The target is a YhcH/YjgK/YiaL family protein from Bifidobacteriaceae, with this sequence: MENGNALDYRTDPKVRARIDKAIAYLNSHAAELSGRADETYSLDGTDDIVVHLQSYDSMDYQTISYESHHDHIDLHYLLSGQEYVRWWDTGSVEPNTEYNAENDIVFYPHPEHHNRVLLTPGHYVLVYPEDMHAPRGMVGDNAEPVHKVVVKISVL

The starting design is a 64-residue minibinder: MINVHPDDSVEYERHPDGTWTIQVEPDDPDDPSRFPQELPVKYSMLKGLIEAGLVKPPPGYRPQ

This is the structural model for those sequences.
């Protein structure tokens, strides 16, 4: 268990409930969501859990900036295709932009080392505020279509 | 974000700078919360993972 204000959300029952609800929703609705066009909607009528359906081509890692969010956990749930999600701890790298509070985002240069996750259909990864991440990474040598859900889960 | 379990398959590569890269394949590939991972680790972290039973020792591993 880590200490500090930035990590109090990990033990907050309200935040845990939001995470669990988002996971249950996606596990139950993946087939339905696979047939839908890009859209954004609240899961329960609040800003606590916001669902983003996204379609894009995967990208060359060298063109992807790392990012983090102060006020949200990302849940990345893959519907079709595949991608690498790379990540590293924000505490070890200085950001290269100012924090944008309107969009809850800040960017980082590539770290010397990174963890790499292979994300395939029906699988998900949680990205916490202390995780800077570079999603959308191509797995092979060519851009390929990806259909993914990103759920923004408030930690407030 | 790291999700490593004792029964996962692990492969190792040692680098000249004393760090390792481990490739983790989930023992339950149908679990939506599990995924293949590639992790850079220092020797001390690798040793700790082995001693905690979270990964198996690589071939030829000797505790220092």
């Amino acid at each position: 268990m880590e200490n500090g204000n930035a990590l109090d959300y990990r033990t907050d029952p309200k935040v845990r409930a939001r995470i669990d609800k988002a996971i249950a929703y996606l596990n139950s609705h993946a087939a339905e969501l696979s047939g839908r066009a890009d859209e954004t909607y609240s899961l329960d009528g609040t800003d606590d859990i916001v669902v983003h359906l996204q379609s894009y081509d995967s990208m060359d890692y060298q063109t992807i900036s790392y990012e983090s969010h102060h006020d949200h956990i990302d849940l990345h749930y893959l519907l079709s295709g595949q991608e690498y999600v790379r990540w590293w701890d924000t505490g070890s790298v200085e950001p290269n932009t100012e924090y944008n509070a309107e969009n809850d985002i800040v960017f980082y240069p590539h770290p010397e080392h990174h963890n790499r996750v292979l994300l395939t259909p029906g699988h998900y990864v949680l990205v916490y505020p202390e995780d800077m991440h570079a999603p959308r990474g191509m797995v092979g040598d060519n851009a390929e279509p990806v259909h993914k859900v990103v759920v923004k889960i408030s930690v407030l | 974000m790291i999700n490593v379990h004792p029964d996962d398959s692990v492969e190792y590569e040692r680098h000249p700078d004393g760090t390792w890269t481990i490739q983790v394949e989930p023992d339950d590939p149908d679990d939506p919360s599990r995924f293949p991972q590639e992790l850079p680790v220092k020797y001390s972290m690798l040793k700790g993972l082995i001693e905690a039973g979270l990964v198996k020792p690589p071939p030829g591993y000797r505790p220092q």

The site lies mostly on the target's strands. It includes the run from N115 to L118, a stretch through H123, Y124 and V125, and the tryptophans W87 and W88, along with the loop histidines H113 and H114. The binder meets it with its N terminus, its third strand and the loop leading into that strand. None of these binders has been made or tested, so all structures and effects on binding are predictions.

How does R34T, in the loop before the binder's third strand, compare with the starting design?

It scores far below it. Binder R34 hydrogen-bonds to target H123 through its backbone, and the mutant cannot be placed reliably on the target. Threonine has the same backbone groups, so that contact alone does not explain the drop. Its branched side chain may favor a different loop shape.

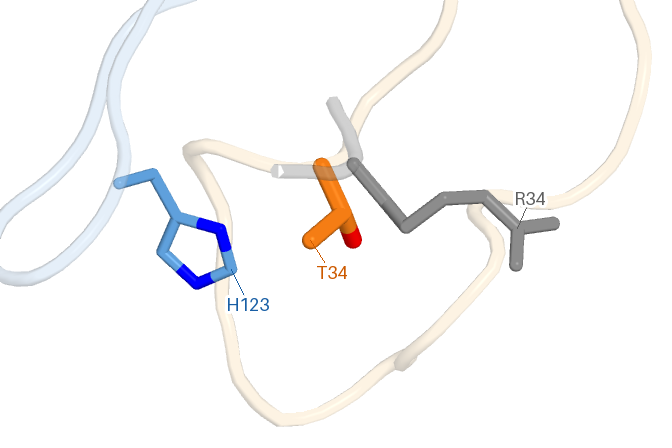
R34T beside target H123, with the old side chain in gray, the new one in orange and the target in blue. Dashes in these pictures mark polar contacts in a single prediction; the description keeps to bonds found in a majority of the models.

What happens with L39Q, in the binder's third strand?

This mutant scores far below the start, which remains the best design so far. Binder L39 rests against target N115, whereas the glutamine version has no dependable modelled position. Although N115 is polar, the contact is one of packing, and a compact, nonpolar leucine may serve it better than a flexible amide that is costly to remove from water.

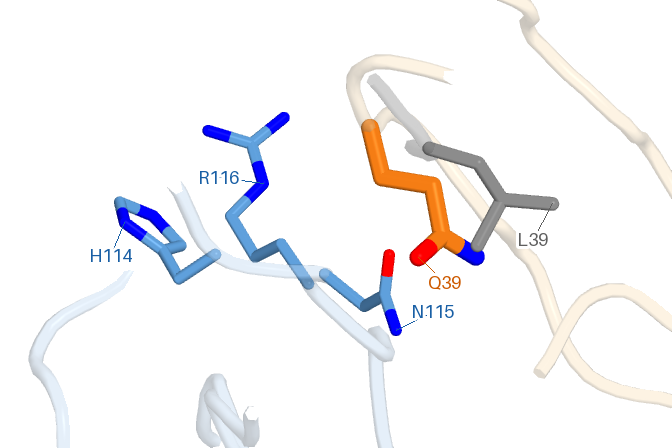
L39Q with target H114, N115 and R116.

Where does the combination F35I/Q37F/L39M land?

Its score is far below the starting design's. In the start, binder F35 lies against target V117 and V125, Q37 only grazes target R116 and V117, and L39 meets target N115. All the new side chains are hydrophobic, yet no trustworthy complex emerges. Nonpolar character alone seems insufficient here, though the loss cannot be assigned to any one mutation.

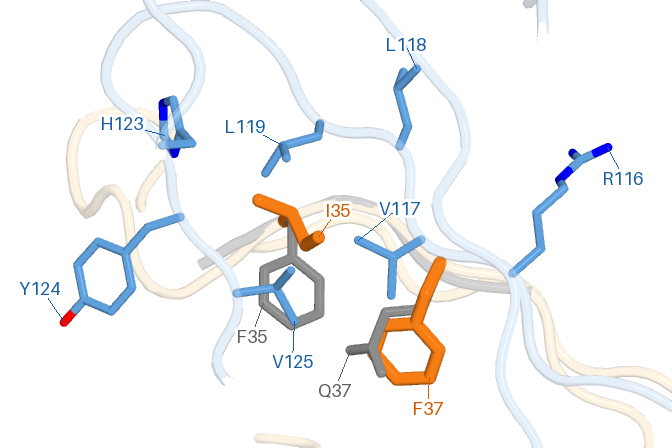
F35I and Q37F among target R116 to L119 and H123 to V125.

And if the only mutation is Q37D?

The result scores far below the start. Binder Q37 makes just a glancing contact with target R116 and V117, so lost packing hardly accounts for this, and the mutant's placement is too uncertain to interpret. Aspartate might be expected to attract the nearby arginine, but it is also a poor strand former and may unsettle the binder's third strand.

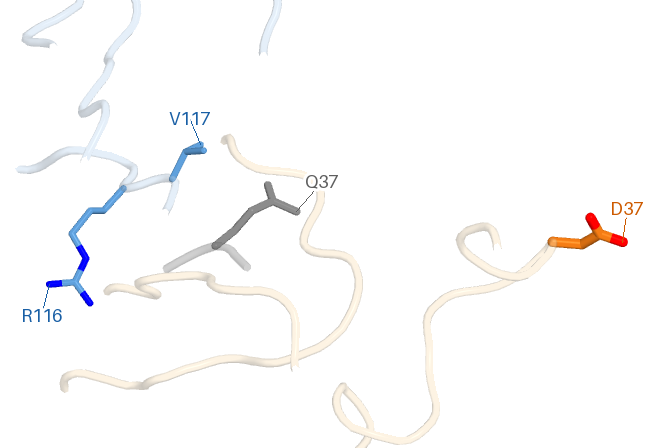
Q37D next to target R116 and V117.

How does the binder fare with D31G/S33A/F35Y, all in one loop?

It scores below the starting design. Originally the backbone of binder D31 hydrogen-bonds to target H123, S33 touches target Y124, and F35 covers target V117 and V125. The prediction settles on no clear arrangement for the mutant. Glycine could loosen the loop, and tyrosine's hydroxyl could fit awkwardly near the valines, but neither effect is separated from that of the alanine.

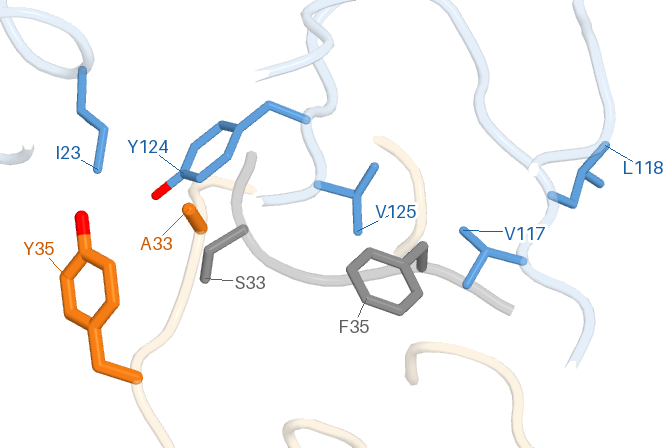
F35Y and S33A with target I23, V117, L118, Y124 and V125.

What comes of M1F/F35I/E38N?

The mutant scores far below the start. Binder M1 normally nestles against target W87, V125 and V127, and F35 against target V117 and V125. Binder E38 pairs backbone to backbone with target R116, lies along it and forms a salt bridge with it. The new contacts cannot be read with confidence. Neutral asparagine cannot keep the salt bridge, which is a plausible cost, although the reshaped hydrophobic side chains may also contribute.

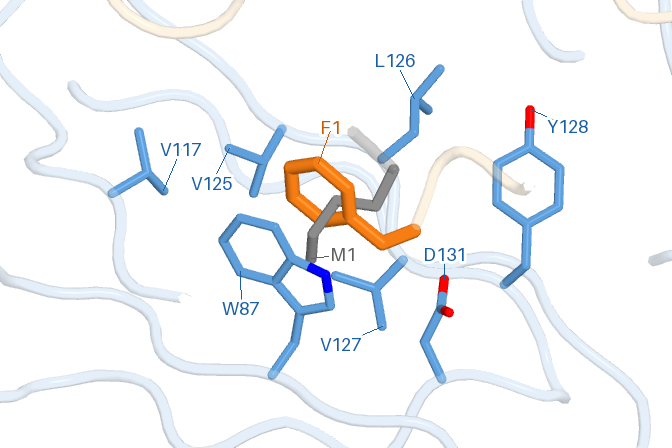
M1F near target W87, V117, V125 to Y128 and D131.

Does F35N score above or below the starting design?

Above it, and this mutant becomes the best design so far. The binder's phenylalanine contacts target V117 and V125. Asparagine keeps the V117 contact, gives up V125 and adds a hydrogen bond to the backbone of target Y124. A short amide can reach an exposed backbone group without much conformational cost, and here that bond appears to outweigh the lost packing. N35 is carried forward.

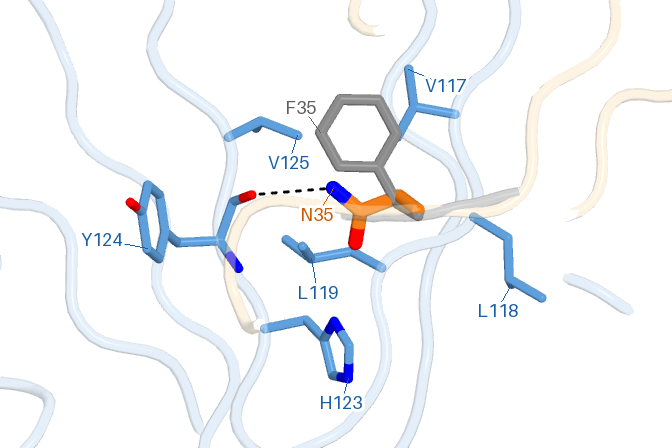
F35N with target V117 to L119 and H123 to V125.

With N35 in place, what does L39Q do?

It scores far below the best design so far. As before, leucine's contact with target N115 gives way to a complex that cannot be modelled reliably. Seeing the same result with either residue at binder position 35 strengthens the inference that position 39 prefers leucine to a polar side chain of similar size.

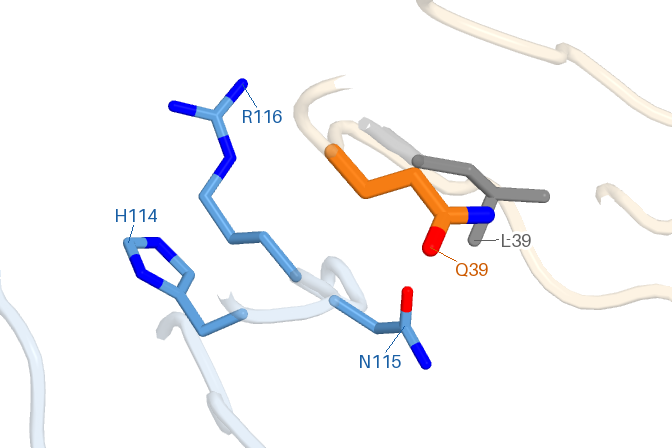
L39Q in the N35 design, alongside target H114, N115 and R116.

What is the effect of the charge reversal E38K?

The score falls far below that of the F35N design. Binder E38 holds target R116 through backbone pairing, side-chain packing and a salt bridge, while the lysine mutant finds no convincing position. Putting a positive charge opposite arginine probably turns attraction into repulsion, which may disrupt the strand pairing too. Because this mutation comes alone, it shows that the side chain at position 38 matters to the prediction.

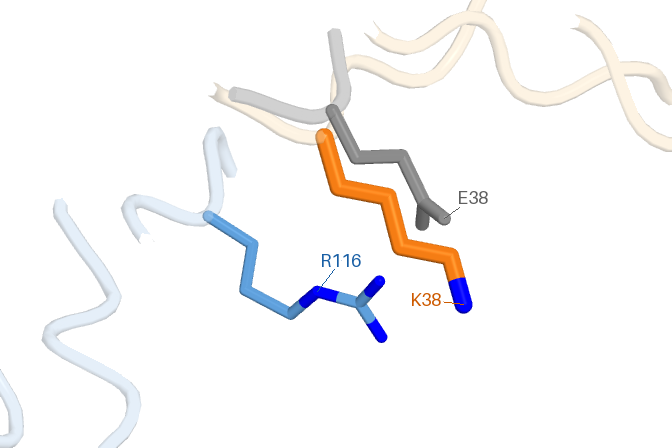
E38K and target R116.

How does P40H, farther along the binder's third strand, turn out?

This mutant scores far above the F35N design and takes over as the best design so far. Binder P40 sits against target W88, H113, H114 and N115. Histidine keeps the packing with W88 and H113, hydrogen-bonds to H113, and bonds to N115 through its own backbone.

Proline has neither a backbone NH nor a polar side chain. Histidine supplies both, along with a flat ring suited to aromatic neighbors, so the gain may come from backbone and side chain together. The design now carries N35 and H40.

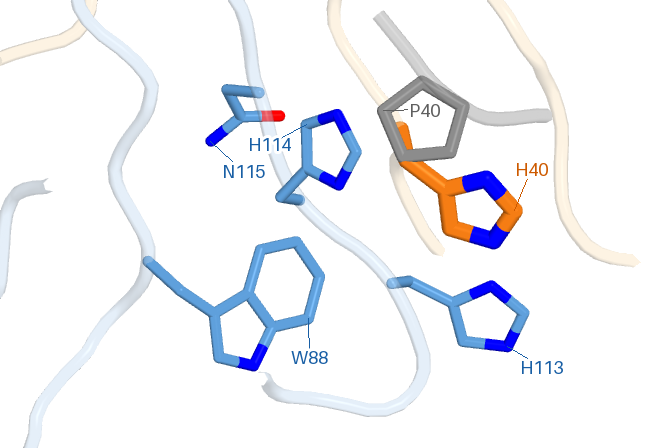
P40H amid target W88, H113, H114 and N115.

What follows when D17A/S33V/H40Q is applied to that design?

It scores far below the best design so far. Before the mutations, binder D17 merely brushes target H113, S33 lies against target Y124, and H40 engages target W88, H113 and N115. Afterward the binder's location is uncertain. Losing the histidine ring may hurt, but so may a branched valine in the loop or the removal of the aspartate.

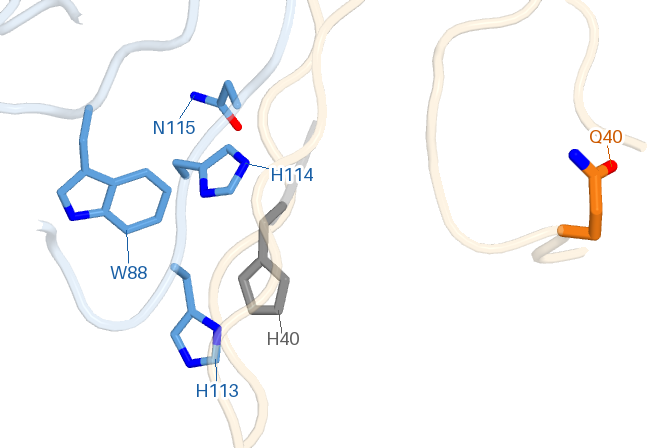
H40Q, from D17A/S33V/H40Q, with target W88 and H113 to N115.

How does H40D compare on its own?

Aspartate scores below histidine. Binder D40 still touches target H113, hydrogen-bonds to it and keeps the backbone bond to target N115. What disappears is the packing against target W88. This suggests that hydrogen bonding is only part of histidine's value and that reaching the tryptophan counts too, although the added negative charge could also play a role.

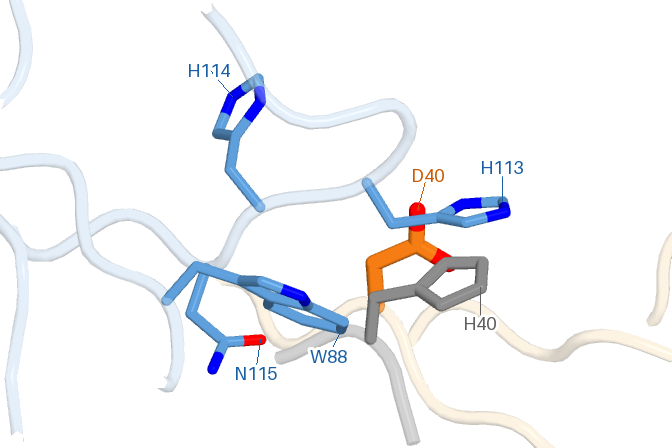
H40D beside target W88, H113, H114 and N115.

Where does P29H/P32S/H40Q rank?

Its score is below that of the best design so far. Binder H29 preserves proline's backbone bond to target H123. Binder S32 retains the packing and backbone pairing with target Y124 and adds a hydrogen bond to target N27, while the unchanged Q37 comes to rest on target V117.

Binder Q40 keeps the backbone bond to target N115 and contacts target H113 and H114, but loses both the W88 packing and the hydrogen bond to H113. Those losses, or greater loop flexibility without the prolines, may outweigh the added contacts.

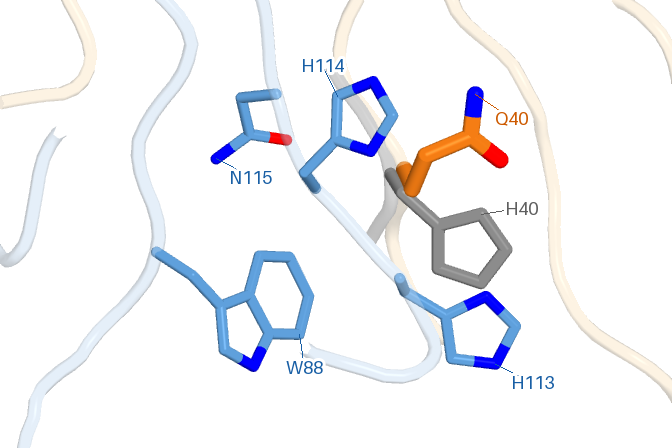
H40Q, from P29H/P32S/H40Q, near target W88 and H113 to N115.

What about S33A/N35Q/H40D?

This combination scores far below the best design so far. Binder A33 still touches target Y124. Binder Q35 keeps asparagine's contact with target V117 and its bond to the Y124 backbone, and also reaches target V125. Binder D40 holds on to the packing with target H113 and the backbone bond to N115, but lacks the W88 contact and, this time, the H113 hydrogen bond. The drop is larger than for H40D alone, which implicates the loop mutations as well, though the contacts explain its size poorly.

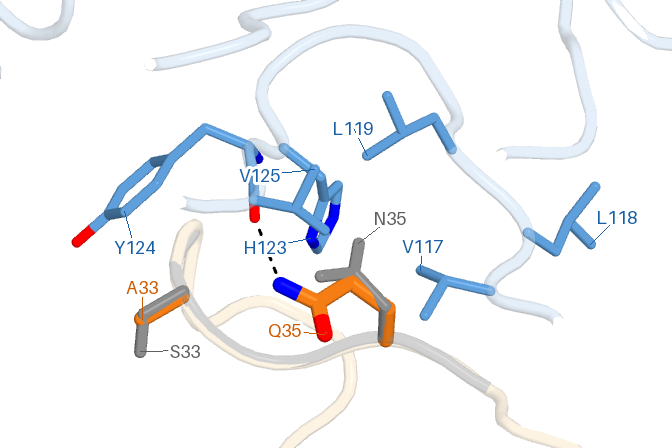
N35Q and S33A with target V117 to L119 and H123 to V125.

How does S9K/I22L/N35F measure up?

It scores above the design carrying N35 and H40, so all three mutations pass into the best design so far. Binder positions 9 and 22, in the first and second strands, have no consistent contact with the target before or after. Restoring F35 trades the bond to the target's Y124 backbone for packing across target V117, Y124 and V125. Meanwhile binder M1 shifts onto target Y128 and stops packing against target W87, V127 and D131.

Asparagine outscores phenylalanine in the earlier direct comparison, so the ring cannot simply take the credit. The mutations at 9 and 22 may adjust the binder's fold, or the preference at 35 may differ once H40 is present.

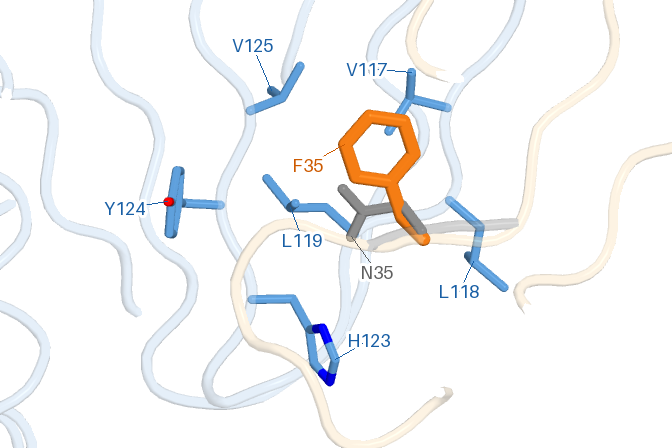
N35F among target V117 to L119 and H123 to V125.

What does M1Q/E38G/H40F do to this design?

The mutant scores far below it. Binder M1 had been resting on target Y128 with a backbone bond to target D131, E38 pairing with target R116, and H40 engaging target W88, H113 and N115. No reliable complex is predicted after the mutations. Glycine removes the salt bridge and tends to weaken strands, phenylalanine cannot make histidine's side-chain hydrogen bond, and glutamine is more polar than methionine. Any of these could contribute.

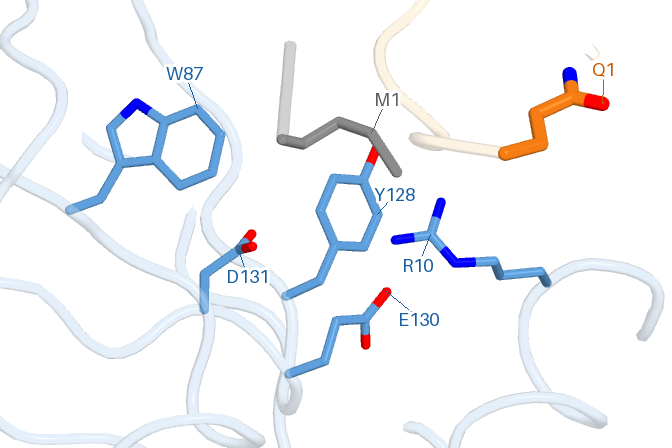
M1Q with target R10, W87, Y128, E130 and D131.

The best design overall differs from the start by S9K/I22L/P40H, with position 35 back at phenylalanine. It scores far above the start, and its interface is predicted with confidence. Its sequence is: MINVHPDDKVEYERHPDGTWTLQVEPDDPDDPSRFPQELHVKYSMLKGLIEAGLVKPPPGYRPQ

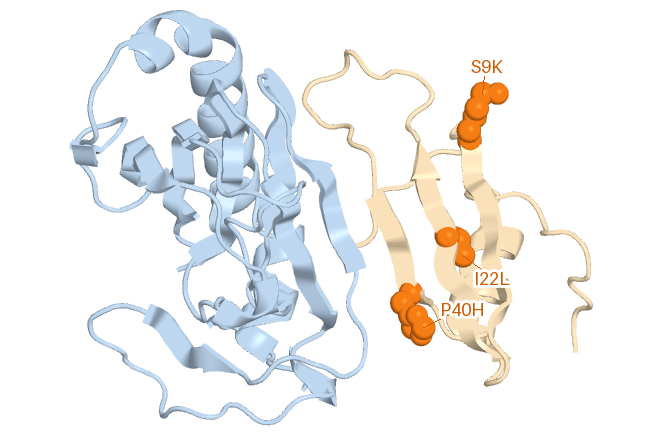
The whole final complex, with the target in pale blue, the binder in pale orange and the side chains that differ from the start as orange spheres.

The predictions favor a binder that lays its backbone along the target's strands, with binder P32 paired to target Y124, P36 to L118 and E38 to R116, and with the backbones of binder P29, D31 and R34 bonded to target H123. On that framework they favor glutamate at 38 opposite target R116, leucine at 39 against target N115, and histidine at 40, which both reaches target W88 and hydrogen-bonds to target H113. Binder position 35 can take either phenylalanine, for packing around target V117 and V125, or asparagine, for a bond to the target's Y124 backbone. Nonpolar M1 and I2 of the binder cover target Y128 and W87, while K9 and L22 are supported only as part of a combination.

The mutations to avoid, by the same predictions, are lysine at 38, glutamine at 39, and aspartate or a return to proline at 40. Threonine at 34 and aspartate at 37 are also strongly disfavored, so a residue that meets this target only lightly, or only through its backbone, should not be assumed free to change.